# Shaping a nanobody against a Lactococcus DUF1934 protein

The target is a DUF1934 domain-containing protein from Lactococcus.

Target sequence: MIIRNRIIIDGQEEFIRETFDGEVKKLGSKIALYYKNAEEEKVLIKFDEKELSMTRYAEKPVVMRFHKEMSTHTIYEGLGRLEIVTDGFHMDEGLNHVKLKYRLSQNDIPIGEYRMRIDWKRS

Starting nanobody: QVQLVETGGGLVQAGGSLRLSCATSGFTLRVRISGWYRQAPGKERELVASISPIGRTNYADSVKGRFTISRDNAKNTISLEMNSLKPDDTAVYYCNIGYIGPDQGSNWGQGTQVTVSS

Here is the predicted structure of the unmutated complex.
């Protein structure tokens, strides 16, 4: 499983590429991806054609949710509440990828622009 | 892999100063929220200071005006300047690199002990 992020903050770009040993399951209309992060915490990514959630199972679950048609928010430890606007959302189950484009802000102040792509394999 | 190494802890008398440093590798700091946390014996870990990717800082009320967080993107370091130290500041101090977006969990160093004697 490969996660790619393109991040633009203050007009500067960063590309982050990570590879994980993950599992894929289909749960009705949703796809679920399971892996362990670098901290050995379980991570669950669930998505369909209109929303994606990423849950990190620390002592308490930490959830980040993206929705094609409405803004969402997340609580970042140390920064507080961040607003998420998802500007692009494309799922291709046949090609085993999902792509998001979103923006983060705090109190109406822009933080950055993000493009994320997740690629997985089926056995 | 991400690596975080804290330095600069030690024993200091009340009213003294220390500068903590966190060397990071495997990250680009300019795109991450970064922070310092502390944990005293028998207490929960608490935020001390944070700095956002755009340079916004946040401080615990107990350290405002005494502590200053800074980030050096060229050196991939996060620093905490601690002035007017009090015995209540005694704790293990942890560097933390949080995530922006869904691609990473929290990353913590092993911590550095700060002890403030009266």
């Amino acid at each position: 499983m490969i996660i790619r992020n393109r991040i633009i903050i203050d007009g500067q770009e960063e590309f982050i590429r990570e590879t994980f040993d993950g599992e894929v399951k289909k749960l009705g209309s949703k796809i679920a991806l399971y892996y362990k992060n670098a901290e050995e915490e379980k991570v669950l990514i669930k998505f369909d054609e209109k929303e994606l959630s990423m849950t990190r199972y620390a002592e308490k679950p930490v959830v980040m949710r993206f929705h094609k048609e409405m803004s969402t928010h997340t609580i970042y430890e140390g920064l507080g509440r961040l607003e998420i606007v998802t500007d692009g959302f494309h799922m291709d189950e046949g090609l085993n990828h999902v792509k998001l484009k979103y923006r983060l802000s705090q109190n109406d102040i822009p933080i950055g622009e993000y493009r994320m792509r997740i690629d997985w394999k089926r056995s | 892999q991400v690596q975080l190494v804290e330095t600069g802890g030690g024993l200091v008398q009340a009213g003294g100063s220390l500068r903590l440093s966190c060397a990071t590798s495997g990250f680009t700091l300019r795109v991450r929220i970064s922070g310092w946390y502390r944990q005293a014996p028998g207490k929960e870990r608490e935020l001390v200071a944070s700095i956002s990717p755009i340079g916004r800082t946040n401080y615990a009320d107990s350290v405002k005006g005494r502590f200053t967080i800074s980030r050096d993107n060229a050196k991939n370091t996060i620093s905490l300047e601690m002035n007017s130290l009090k015995p209540d500041d005694t704790a293990v101090y942890y560097c933390n690199i949080g995530y922006i977006g869904p691609d990473q969990g929290s990353n913590w160093g092993q911590g550095t002990q700060v002890t403030v004697s009266s």

Nothing here rests on measurement: every structure and outcome is a computed prediction.

## CDR1 and the tip of CDR3

Problem: Binder Val31 rests against target Ile7, Ile9 and Glu14. What does the longer side chain of V31L do?

Solution: Predicted affinity holds about steady, so the starting design remains the incumbent. Leucine exchanges target Ile7 for Gln12, apparently an even trade.

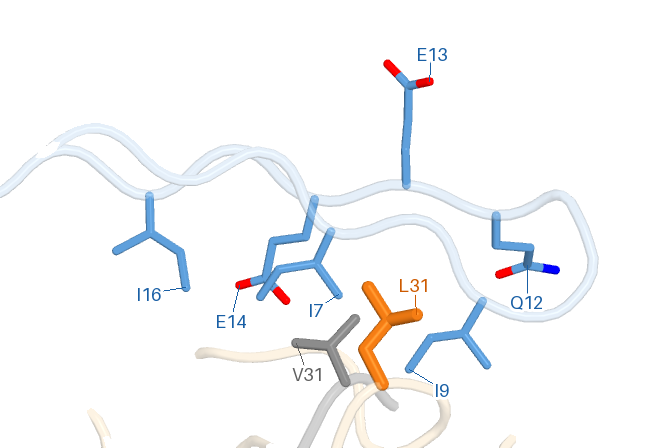
V31L beside target Ile7, Ile9, Gln12 and Glu14, with the old side chain gray, the new one orange and target residues blue. Only one of the repeated predictions is pictured each time, with dashes for its possible hydrogen bonds; the description keeps to bonds found in a majority of the models.

Problem: Binder Gly101 grazes target Tyr76 and nearby residues, Asp103 sits near the like charge of target Glu18, and Gln104 brushes that glutamate. How do G101A, D103F and Q104R fare together?

Solution: Predicted affinity rises, and this mutant becomes the incumbent. Arg104 forms salt bridges with target Glu18 and Glu39, while the backbones of Ala101 and Phe103 hydrogen-bond to target Tyr76 and Asn37, respectively. Replacing repulsion with attraction probably helps, though no mutation can be credited alone.

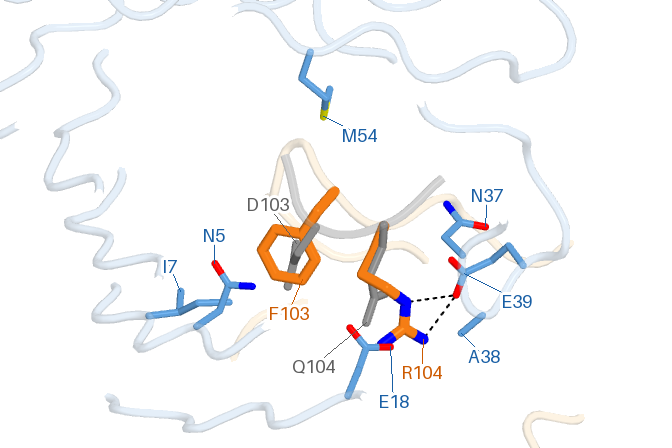
D103F and Q104R near target Glu18, Asn37, Glu39 and Met54.

Problem: Binder Phe103 holds target Asn37 through its backbone. What follows from F103L?

Solution: The mutant comes out behind in the prediction. Leucine keeps that bond and touches target Ile3, Ile45 and Met54, but binder Pro102 loses its backbone bond to target Arg56. Perhaps the smaller side chain seats the loop differently.

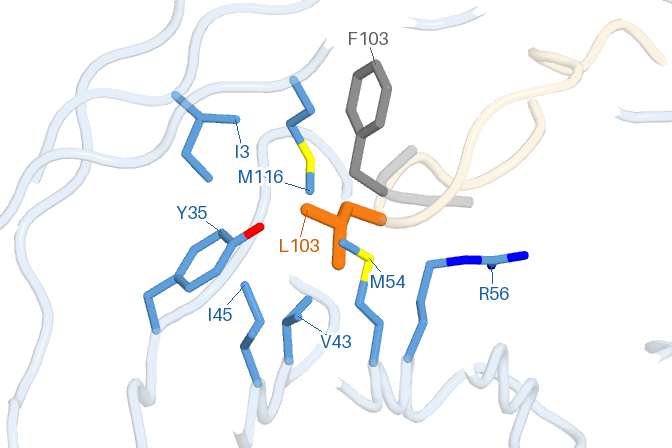
F103L among target Ile3, Ile45, Met54 and Arg56.

## CDR2 and the neighboring loops

Problem: Binder Ile54 touches target Asp10, Tyr99 hydrogen-bonds to target Glu14, and Phe103 bonds to target Asn37. What happens with I54L, Y99F and F103I?

Solution: Predicted affinity falls. Leu54 reaches target Ile9 and Ile111, but Phe99 lacks the hydroxyl for the glutamate, and Ile103 meets target Ile3 while losing its backbone bond. The missing hydrogen bonds may explain the combined result.

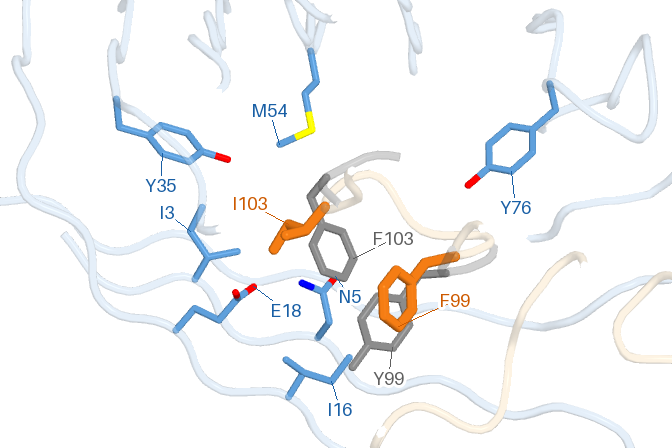
F103I and Y99F with target Ile3, Ile16, Met54 and Tyr76.

Problem: Binder Ile54 still lies against target Asp10. How does I54E compare?

Solution: Predicted affinity decreases. Two carboxylates now sit close together and the pose shifts, costing binder Tyr37, Leu47 and Ser50 contacts with the target's Glu77–Gly78 loop. Charge repulsion is the likely trigger.

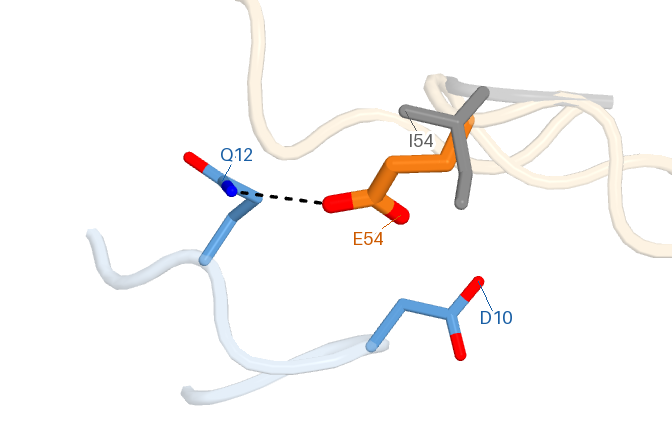
I54E near target Asp10 and Gln12, with the old binder laid onto the new pose.

## CDR3 and its flanks

Problem: Binder Pro102 contacts target Met64, Phe66 and Tyr102, and its backbone bonds to target Arg56. What does P102F change?

Solution: The prediction is about level, and proline stays. The ring reaches target Val62, Val63, Thr74 and Tyr76, while binder Phe103 loses its bond to target Asn37, possibly cancelling any gain.

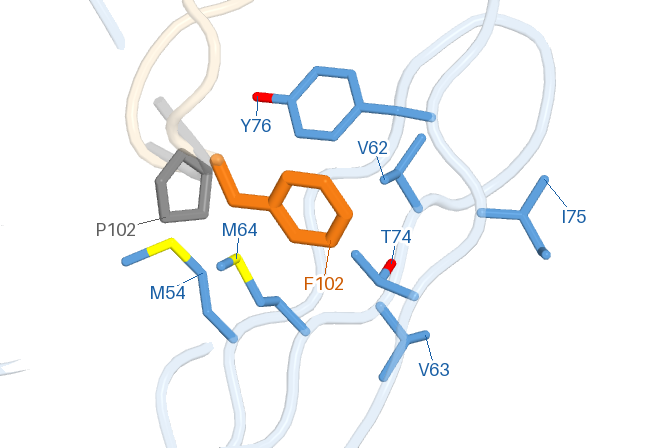
P102F among target Val62, Met64, Thr74 and Tyr76.

Problem: Binder Ile33 leans on target Gly78 and Leu79, Ser106 skims target Glu39, and Asn107 has no consistent partner. What comes of I33D, S106I and N107G?

Solution: The mutant comes out far behind in the prediction. It cannot be placed reliably on the target, so its contacts are unknown. Putting a charge against a nonpolar patch is one plausible cause, but the other mutations may contribute.

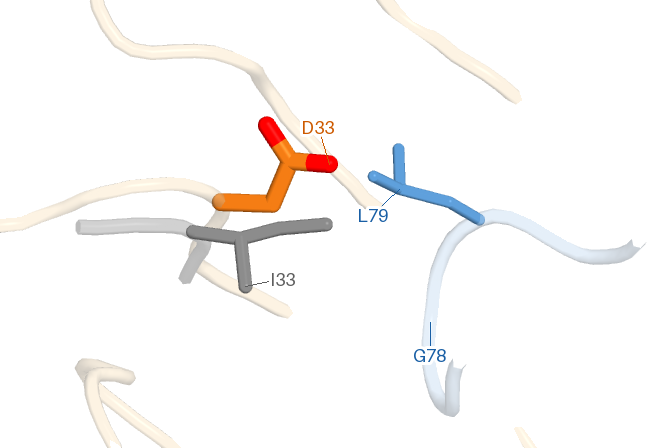
I33D beside target Gly78 and Leu79, with the mutant laid onto the incumbent's pose.

Problem: Binder Pro102 remains beside target Met64, Phe66 and Tyr102. What about P102L?

Solution: Predicted affinity increases, giving a new incumbent. Leucine occupies a different patch, target Asn5, Ile7 and Tyr114. Binder Ala101 gains target Tyr102 and Tyr114, and binder Phe103 gains target Phe66. Releasing proline's backbone constraint while adding an aliphatic side chain may let the whole tip settle more closely.

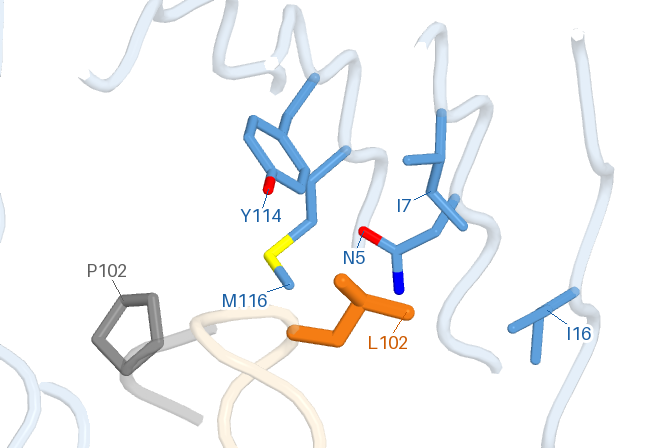
P102L near target Asn5, Ile7 and Tyr114, with the old binder laid onto the new pose.

Problem: Binder Arg104 forms salt bridges with target Glu18 and Glu39. Where does R104Y lead?

Solution: Predicted affinity falls sharply. Tyrosine hydrogen-bonds to target Glu18 and touches Asn5 and Ile16, but the salt bridges vanish and the pose moves. This acidic patch appears to call for a positive charge.

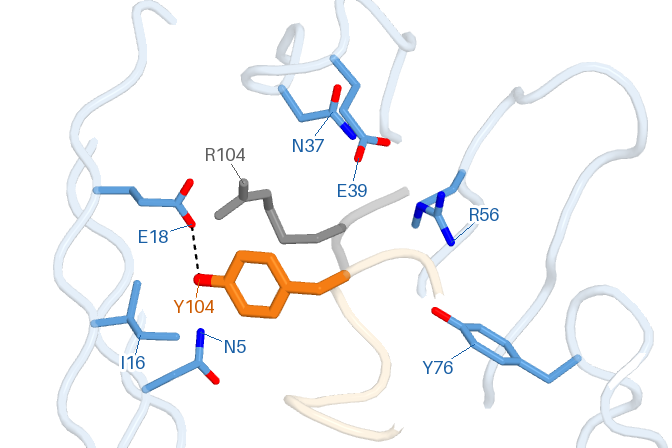
R104Y with target Asn5, Ile16, Glu18 and Glu39.

## CDR1 along the target's strands

Problem: With CDR3 remodelled, binder Val31 touches target Ile9 and Glu14. What does V31L do in this setting?

Solution: It comes out ahead in the prediction and joins the incumbent. Leucine adds target Ile7, which binder Tyr99 now touches too. Earlier, the same mutation lost that contact, so its value seems to depend on how the other loops sit.

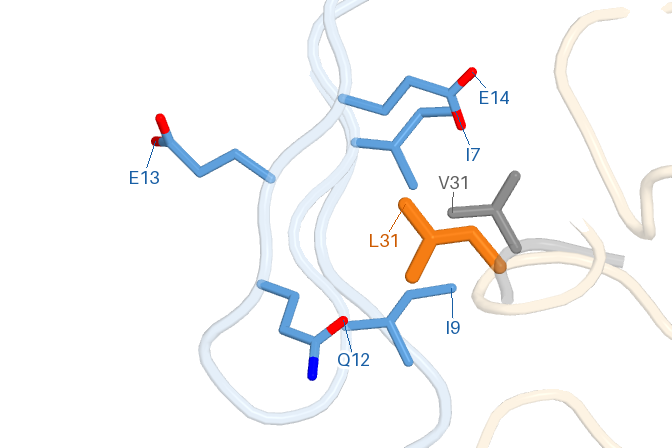
V31L against target Ile7, Ile9 and Glu14.

Problem: Binder Arg32 makes a salt bridge with target Glu14. How does R32L fare?

Solution: Predicted affinity is essentially unchanged, and arginine stays. Leucine finds no lasting contact, but binder Arg30 takes over the salt bridge, which probably compensates.

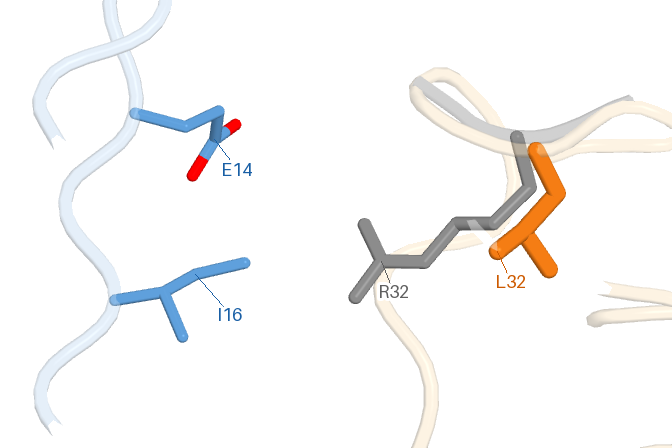
R32L near target Glu14 and Ile16.

## CDR2 and the pocket around binder position 103

Problem: Binder Pro53 touches target Ile9, Asn58 grazes target Gly78, and Phe103 now nestles among target Ile45, Leu52, Met54, Phe66 and Met116. What results from P53V, N58D and F103D?

Solution: There is a large decrease in predicted affinity. Val53 keeps proline's contact and Asp58 has no regular partner. Asp103 hydrogen-bonds to target Asn5 but gives up much of the pocket and approaches target Glu18. Lost packing and repulsion are likely factors.

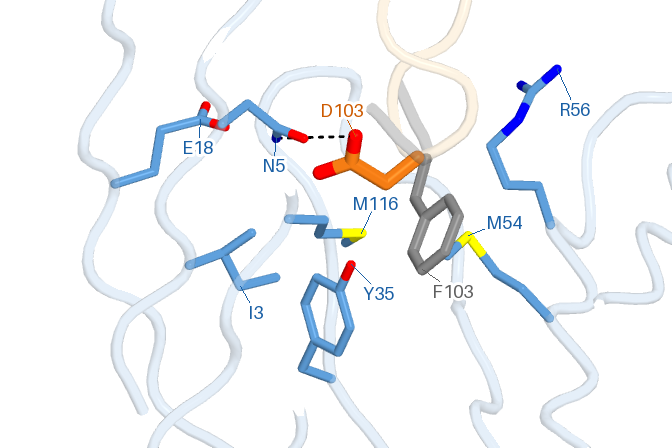
F103D among target Asn5, Glu18, Met54 and Met116.

Problem: Binder Leu31 covers target Ile7, Ile9 and Glu14, with Pro53 and Phe103 placed as before. What if L31V accompanies P53V and F103D?

Solution: This mutant also lands far behind in the prediction. Both valines retain their predecessors' packing partners, and Asp103 again faces target Glu18. The aspartate is the stronger suspect, although neither mutant separates it from P53V.

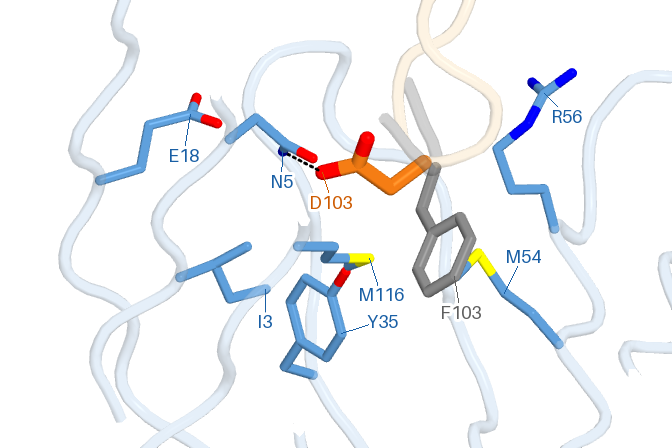
F103D with target Asn5, Glu18, Tyr35 and Met54.

Problem: Binder Phe103 contacts target Ile45, Leu52 and Phe66, along with the pocket's methionines. What does the added hydroxyl of F103Y do?

Solution: Predicted affinity falls. Tyrosine hydrogen-bonds to target Asn5 and Glu18 but loses Ile45, Leu52, Phe66 and the backbone bond to Asn37. The hydroxyl seems to draw the ring toward polar partners at the expense of nonpolar packing.

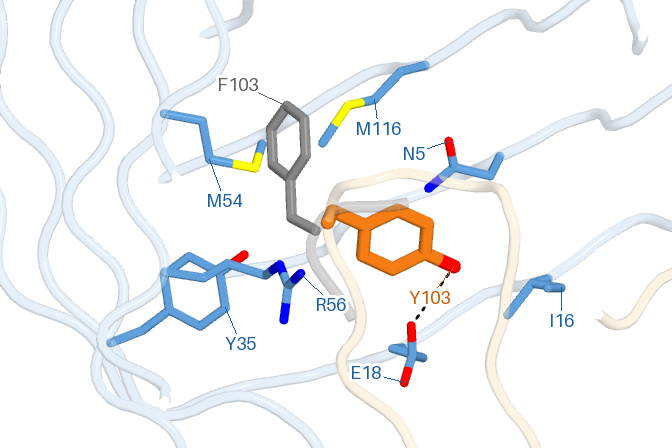
F103Y near target Asn5, Glu18, Met54 and Met116.

## The rim and the CDR3 tip

Problem: Binder Thr28 and Asn58 lightly brush target Glu14 and Gly78, respectively, while Leu102 meets target Asn5, Ile7 and Tyr114. How do T28L, N58P and L102F compare?

Solution: The prediction is roughly a tie, so the incumbent stands. Leu28 settles against target Glu14, Pro58 stays marginal, and Phe102 switches to target Met64, Thr74, Tyr76 and Leu104. Binder Leu47 and Ser50 lose packing with target Gly78, so gains and losses may balance.

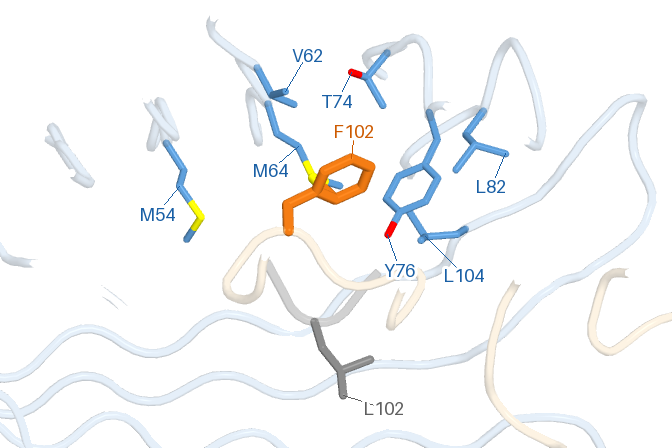
L102F among target Met64, Thr74, Tyr76 and Leu104, with the old binder laid onto the new pose.

Problem: Binder Thr28 scarcely reaches target Glu14. What does T28N do alone?

Solution: Predicted affinity rises greatly, and the mutation is kept. Asparagine makes equally faint contact. Binder Asn107 gains a hydrogen bond to target Glu39, and the backbone bond to target Tyr76 passes from binder Tyr99 to Ile100. These contacts do not explain so large a gain.

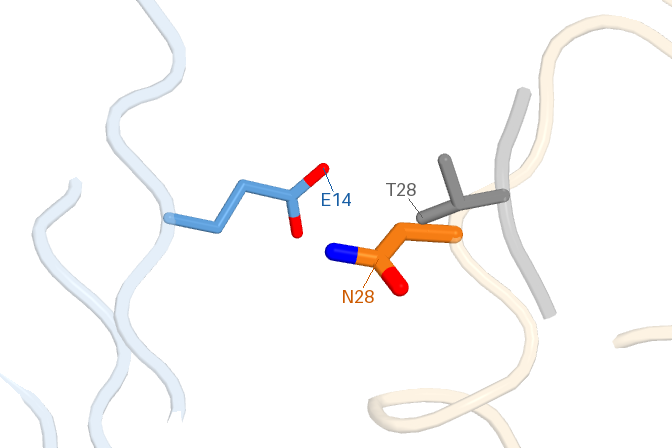
T28N beside target Glu14.

## What this target wants

The best design overall carries T28N, V31L, G101A, P102L, D103F and Q104R, and comes out far ahead of the start in the prediction.

Final nanobody: QVQLVETGGGLVQAGGSLRLSCATSGFNLRLRISGWYRQAPGKERELVASISPIGRTNYADSVKGRFTISRDNAKNTISLEMNSLKPDDTAVYYCNIGYIALFRGSNWGQGTQVTVSS

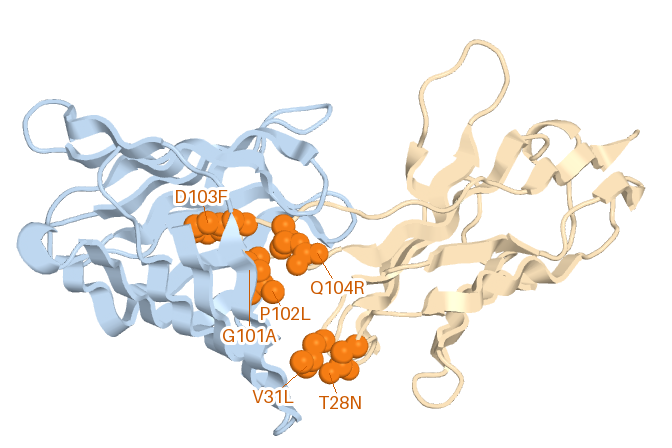
The final complex, with the target pale blue, the binder pale orange and side chains that differ from the start as orange spheres.

The predictions favor a nonpolar CDR3 tip followed by a positive charge. Binder Ala101 and Leu102 lie against the target's strands, Phe103 fills the pocket around target Met54 and Phe66, and Arg104 pairs with target Glu18 and Glu39. Position 102 appears more tolerant than 103, where both leucine and tyrosine trail phenylalanine.

Around this core, the favored binder has Leu31 over target Ile7 and Ile9, an arginine near target Glu14, and Ile33, Tyr37, Leu47 and Ser50 along target Tyr76–Leu79. Asparagine is preferred at binder position 28, for reasons that remain unclear.

The predictions argue against removing the binder's charge at 104 or placing an acid at 54 and, on the evidence of combined mutations, against acids at 103 and possibly 33.